The target is a phage head-tail adaptor from Gordonia, or possibly one domain of it: MIYRDRVKVAYRIDTGEEDAHGNPIETIVEKNVLANVWPLGTEQKLDGDRQYVRTRYQMILAPTVDIPAYIGDALTITWRDYVTLYVDGSVERHYMGSKLHHYELITKAIVG

The starting design is a 74-residue minibinder: GMSKREEEKLAKIRERFGDEEKSKKLDLTADEIDTLGEAANLIFNAPDVDSEEKDRIHDNMNAAYDRAEERERQ

The two are predicted to dock like this:
Amino acid sequence: MIYRDRVKVAYRIDTGEEDAHGNPIETIVEKNVLANVWPLGTEQKLDGDRQYVRTRYQMILAPTVDIPAYIGDALTITWRDYVTLYVDGSVERHYMGSKLHHYELITKAIVG
Amino acid sequence: GMSKREEEKLAKIRERFGDEEKSKKLDLTADEIDTLGEAANLIFNAPDVDSEEKDRIHDNMNAAYDRAEERERQ
């Protein structure tokens, strides 16, 4: 399958080490990943006195990025120079047999 | 690390799609280019390939795919 887009995926992982207070030390993983990205639409919504704009994108990520399951929806995706996207829902793992074929997710950008 | 087979695929993609003018002369079907898509992911994870080369290869593969689809539609 050809991937038409390029994205950067970022998430935090536990290093296995702790700070002086016993808290887990995390590091940021960033990966350039081939993807397919489709816009789903833009909404304008009011929340009290504030107006915000929400644009959603469907996304398929190549299987060469290893996103640990415990990350859940806690990843960010940079698409093009100006768009930061957050997971809206869950990250689906689609398999062909026992081999991961791709990730599929819905993402959102909030433009203020 | 990459296997020997993966390294051979990487080298072939760099040879075919690393140069825009050479990529325009490729006699590949859209399905053949689509099959190479998995191997292109290896390039994007390879630490010894610079980002300009990665982007160029990806752009040239996309353009080659578009040309092949158009050719096959007619």

The site on the target combines strand residues R4, D5, R6, N32, V33, L34 and K99 with loop residues M1, I2, Y3, A62 and T64. The binder faces it with helix 3 (including positions 33 to 45) and helix 4 (including 54 to 66). All structures and effects on binding here come from computer prediction, not from experiments. Each mutant is compared with the parent sequence, meaning the best design so far, and mutations are always in the binder.

Q: What happens with E38->D and D66->N? E38 forms a salt bridge with target K99, and D66 forms one with target R4.

A: The pair is predicted to impair binding severely, and the model cannot place the mutant reliably. One acid is shortened and the other neutralized, which may weaken both bridges.

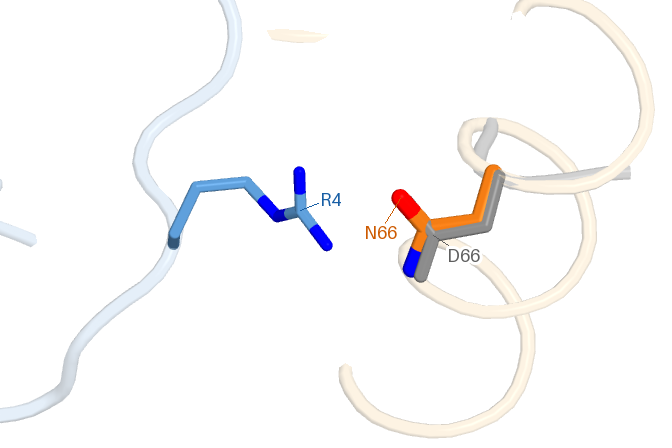
D66->N beside target R4, with the old side chain in gray, the new one in orange and the target in blue. In every panel, a dashed line is a polar contact in that particular model; some don't hold up in repeat predictions, and the text doesn't count them.

Q: How do E38->Q and D55->G fare? E38 pairs with target K99, while D55 lies against target R6 and bridges its charge.

A: This mutant is far inferior by the score, with no dependable docking. Two negative charges facing basic residues disappear, and glycine may also loosen helix 4.

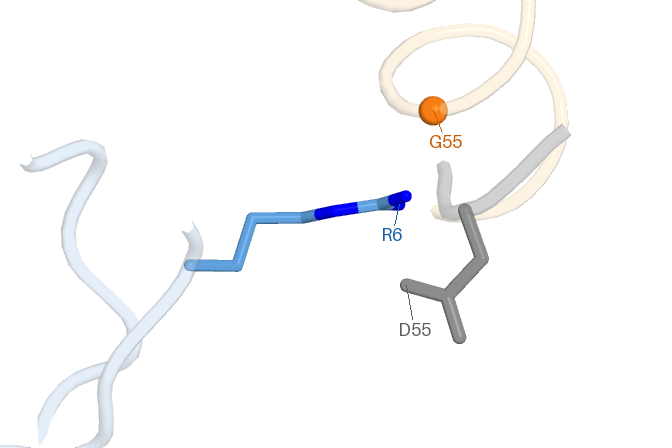
D55->G with target R6.

Q: What about G37->L, D55->S and D59->N? G37 grazes target M1 and I2, and both aspartates form salt bridges with target R6.

A: Binding is less likely, by the model, and the arrangement is uncertain. Target R6 loses both acidic partners, a plausible cause, though the added bulk at 37 could also matter.

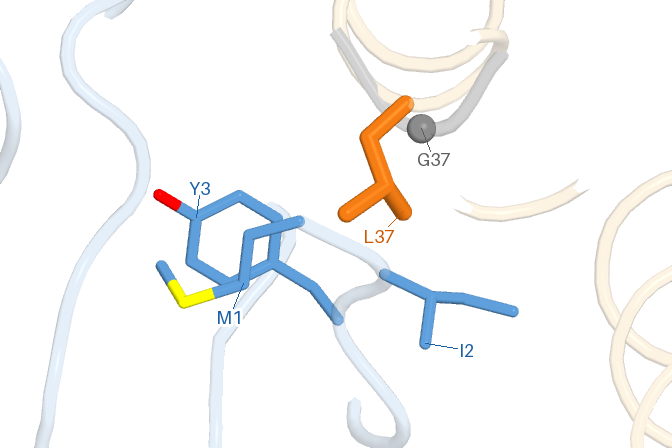
G37->L near target M1, I2 and Y3.

Q: N41 rests against target Y3, L34 and T64, while D55 and D59 pair with target R6. What follows from N41->L, D55->T and D59->S?

A: The set is predicted to be very damaging, and no trustworthy complex emerges. Hydroxyl groups can form hydrogen bonds, but they probably cannot replace the charges beside the arginine. Leucine's share is unknown.

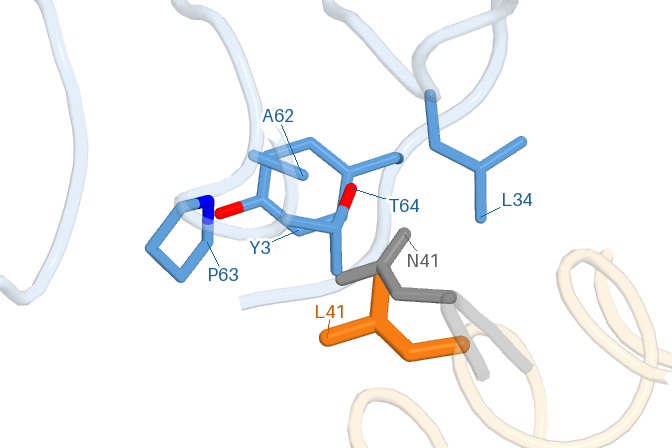
N41->L among target Y3, L34, A62 and T64.

Q: What do A40->V and N62->L do? A40 brushes target L34. N62 lies against target R4 and hydrogen bonds to its backbone and side chain.

A: Together they are predicted to improve binding, and both enter the parent sequence. V40 still only brushes target L34, while L62 packs against target R4 without the hydrogen bonds. Binder D34 gains contact with target I2 but loses a backbone hydrogen bond to target M1, and binder H58 leaves target D5. Leucine may suit the hydrocarbon stem of the arginine, and it favors helices more than asparagine does, but neither mutation is tested alone.

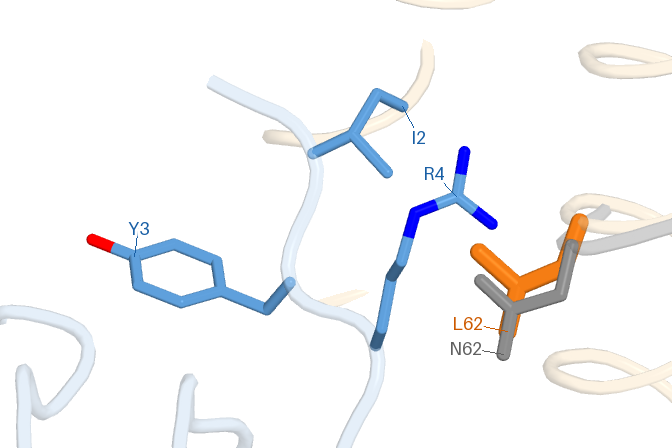
N62->L beside target I2, Y3 and R4.

Q: I33 lightly touches target I2, and N45 hydrogen bonds to the backbone and side chain of target T64. What comes of I33->N and N45->A?

A: The mutant is superior by the score and becomes the parent sequence. N33 has no lasting target contact, and A45 only skims target K31, N32 and T64. Elsewhere, binder N41 now packs against target A62 and binder L42 against target T64, and the backbone of binder D55 hydrogen bonds to target R6. Binder D34 lets go of target I2. A small, helix-favoring alanine may let helix 3 settle differently, although N33 could contribute too.

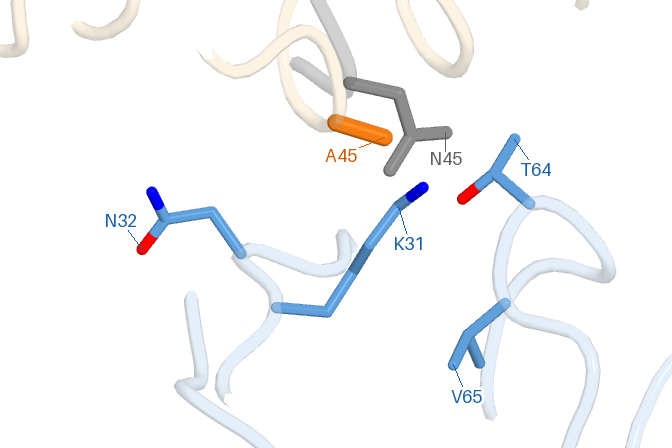
N45->A near target K31, N32 and T64.

Q: What is the effect of N41->D and F44->L? N41 sits against target Y3 and A62, and F44 covers target R6, N32, V33 and L34.

A: The model finds binding much less likely and settles on no clear position. Aspartate brings a charge into fairly nonpolar surroundings, and leucine offers less surface than the ring. Either could be costly.

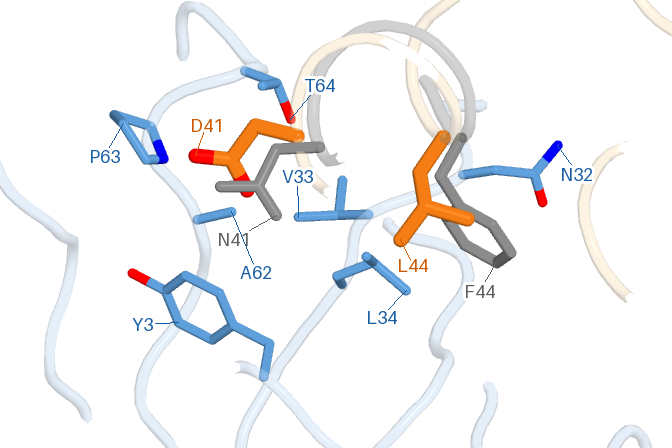
F44->L and N41->D with target Y3, N32, V33, L34 and A62.

Q: What if N41->D comes with H58->F? N41 touches target Y3 and A62. H58 packs against target R4, R6 and L34, and hydrogen bonds to target R6 and the backbone of target Y3.

A: A large loss of binding is predicted, with the placement left unresolved. Phenylalanine keeps a ring but lacks histidine's hydrogen-bonding nitrogens. Since D41 appears in both of these mutants, it may also be responsible.

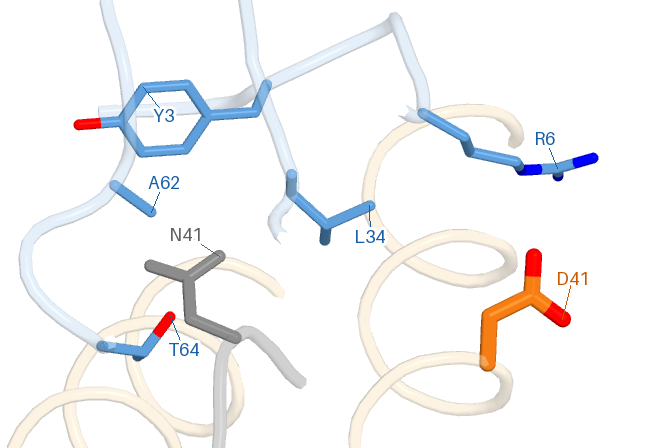
N41->D with target Y3, R6, L34, A62 and T64.

Q: How does the model treat F44->Y, A45->R and D55->S? F44 spans target R6 and N32 to L34, A45 skims target K31, N32 and T64, and D55 pairs with target R6.

A: By the score the mutant is far inferior, and its contacts cannot be read reliably. Removing an acid and adding a long, positive side chain probably suits this basic site poorly. Tyrosine's own effect is hidden by the other two mutations.

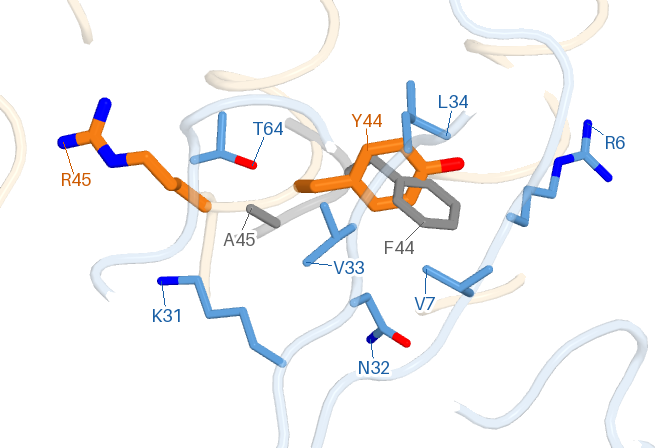
F44->Y and A45->R near target R6, K31, N32, L34 and T64.

Q: What results from E38->A, N41->Q and F44->P? E38 bridges to target K99, N41 meets target Y3 and A62, and F44 lies over target R6 and N32 to L34.

A: These mutations are predicted to be highly damaging, leaving no credible docking. An acid and an aromatic ring are lost, position 41 grows longer, and proline probably distorts helix 3.

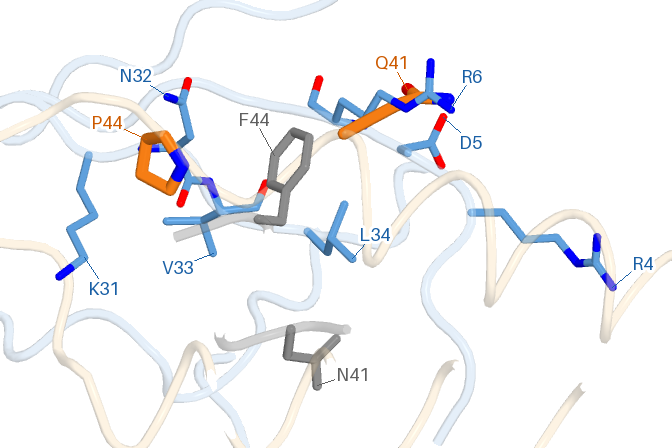
F44->P and N41->Q with target R4, R6, N32, V33 and L34.

Q: K54 just reaches target N32, and L62 packs against target R4. How do K54->Q and L62->W compare?

A: The mutant is much less likely to bind, by the model, which cannot position it with confidence. Tryptophan may be too bulky beside target R4, but an effect of Q54 is not excluded.

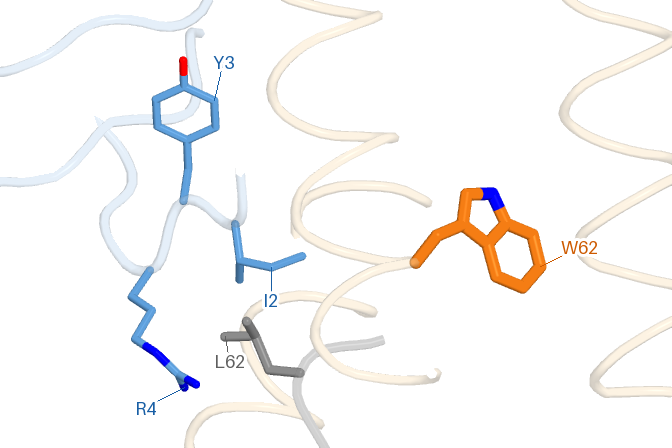
L62->W beside target I2, Y3 and R4.

Q: What about F44->V and D66->E? F44 covers target R6 and N32 to L34, and D66 forms the salt bridge with target R4.

A: They are predicted to impair binding greatly, and the complex is poorly defined. Valine is probably too small for the ring's place. Glutamate keeps the charge, though its extra length could shift the bridge.

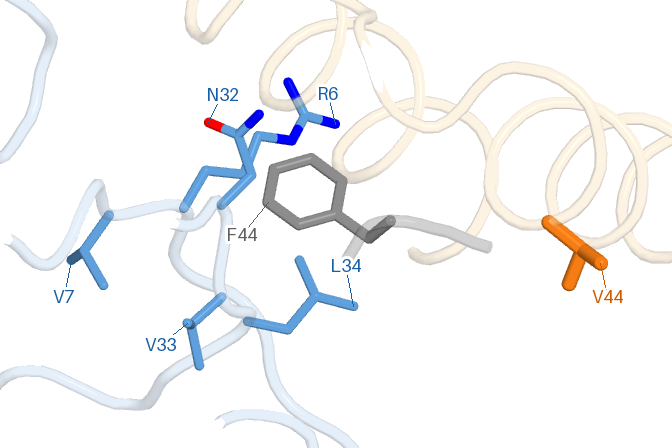
F44->V facing target R6, N32, V33 and L34.

Q: What happens when K54->Q joins H58->Q? K54 grazes target N32, while H58 sits among target R4, R6 and L34 and hydrogen bonds to target Y3 and R6.

A: The result is far inferior by the score, with no reliable structure for the complex. Glutamine can hydrogen bond but may miss the shape of histidine's flat ring. Q54 is again a possible contributor.

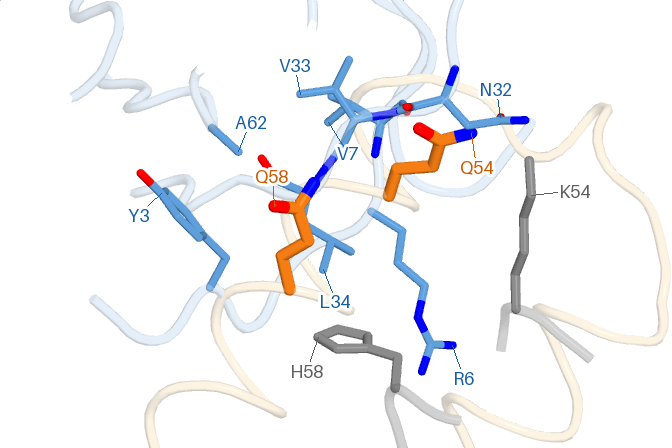
H58->Q and K54->Q with target Y3, R6, N32 and L34.

Q: F44 packs over target R6 and N32 to L34, A45 brushes target K31, N32 and T64, and D66 pairs with target R4. What do F44->Y, A45->P and D66->T bring?

A: Binding becomes far less likely, by the model, and the docking is uncertain. Proline cannot donate a backbone hydrogen bond within the helix, and threonine cannot form the salt bridge. Either could mask whatever tyrosine does.

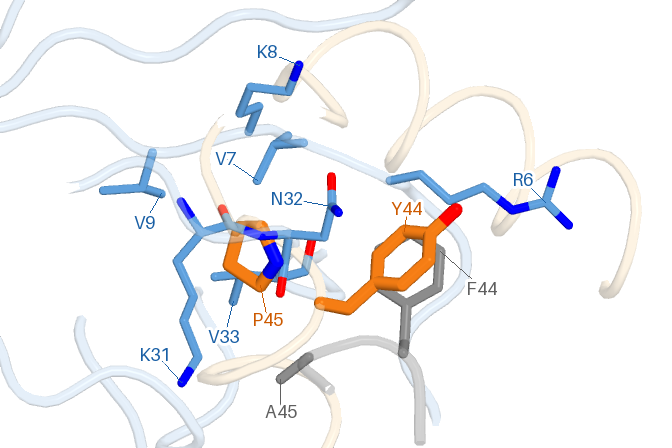
F44->Y and A45->P near target R6, K31, N32 and V33.

Q: How do F44->L and M61->D turn out? F44 lies on target R6 and N32 to L34, and M61 lightly touches target I2.

A: The combination is predicted to be severely damaging and gives no convincing placement. The aromatic surface is lost again, and a charge beside isoleucine is probably unfavorable as well.

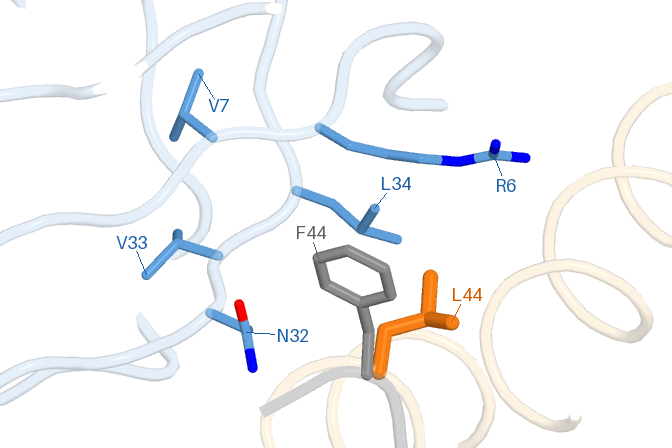
F44->L facing target R6, N32, V33 and L34.

Q: What follows from F44->M and D55->E? Both original residues contact target R6, D55 through a salt bridge, and F44 also covers target N32 to L34.

A: The score rates this mutant far inferior, and its position is in doubt. Hydrophobicity and charge are both preserved, which suggests that shape or reach matters at one or both positions.

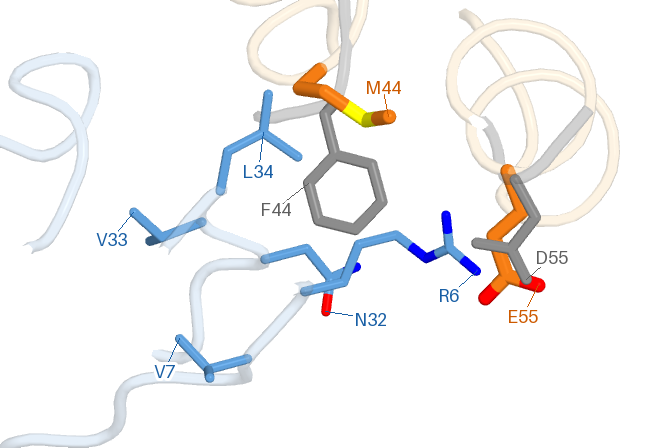
F44->M and D55->E with target R6, N32, V33 and L34.

Q: V40 brushes target L34. H58 packs against target R4, R6 and L34 and hydrogen bonds to target Y3 and R6. What is the effect of V40->F and H58->N?

A: The pair is predicted to impair binding sharply, with no dependable arrangement. Asparagine may be too short to reproduce histidine's contacts, and phenylalanine may crowd position 40.

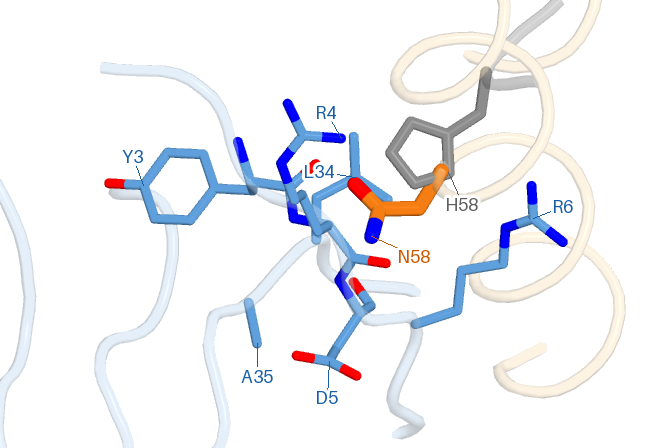
H58->N among target Y3, R4, R6 and L34.

Q: What do N41->S, F44->Y and M61->F do? N41 rests against target Y3 and A62, F44 covers target R6 and N32 to L34, and M61 grazes target I2.

A: The set is predicted to be advantageous, and all three mutations are kept. S41 only lightly touches target Y3, L34, A62 and T64. Y44 covers the same residues as phenylalanine did, and F61 now packs against target I2. The added nonpolar contact may help, and serine may relieve crowding, but the credit cannot be divided. The earlier losses with Y44 probably owe much to the mutations that came with it.

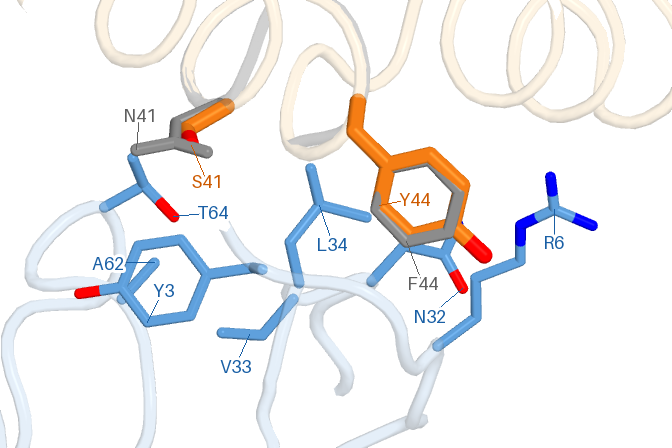
F44->Y and N41->S with target Y3, R6, N32, L34, A62 and T64.

This last mutant is the best design overall, carrying I33->N, A40->V, N41->S, F44->Y, N45->A, M61->F and N62->L. It is far superior to the start by the score, and its interface is predicted with confidence.

Its sequence is: GMSKREEEKLAKIRERFGDEEKSKKLDLTADENDTLGEAVSLIYAAPDVDSEEKDRIHDNFLAAYDRAEERERQ

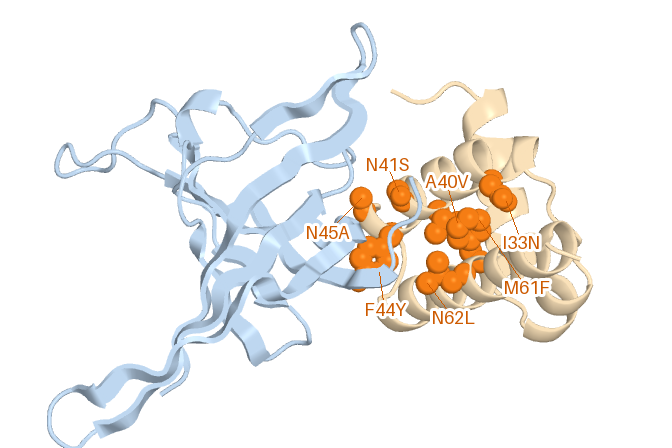
The final complex, with the target in pale blue, the binder in pale orange and the side chains that differ from the start as orange spheres.

For this target, the predictions favor acids facing the basic residues: binder E38 for target K99, D55 and D59 for target R6, and D66 for target R4. Between them they favor an aromatic ring at binder position 44, over target R6 and N32 to L34, and histidine at 58, which combines packing with hydrogen bonds. Nonpolar contacts complete the modelled interface, with binder F61 and Y65 on target I2, L62 on target R4, and L42 and A45 on target T64. Small side chains fit at 41 and 45.

The predictions argue against removing or resizing the acids, losing the ring at 44, replacing H58, or putting proline in helix 3. Added charge at 41, 45 or 61 and large rings at 40 or 62 also appear only in inferior mutants. Because every mutant carries several mutations, these preferences are inferred from combinations.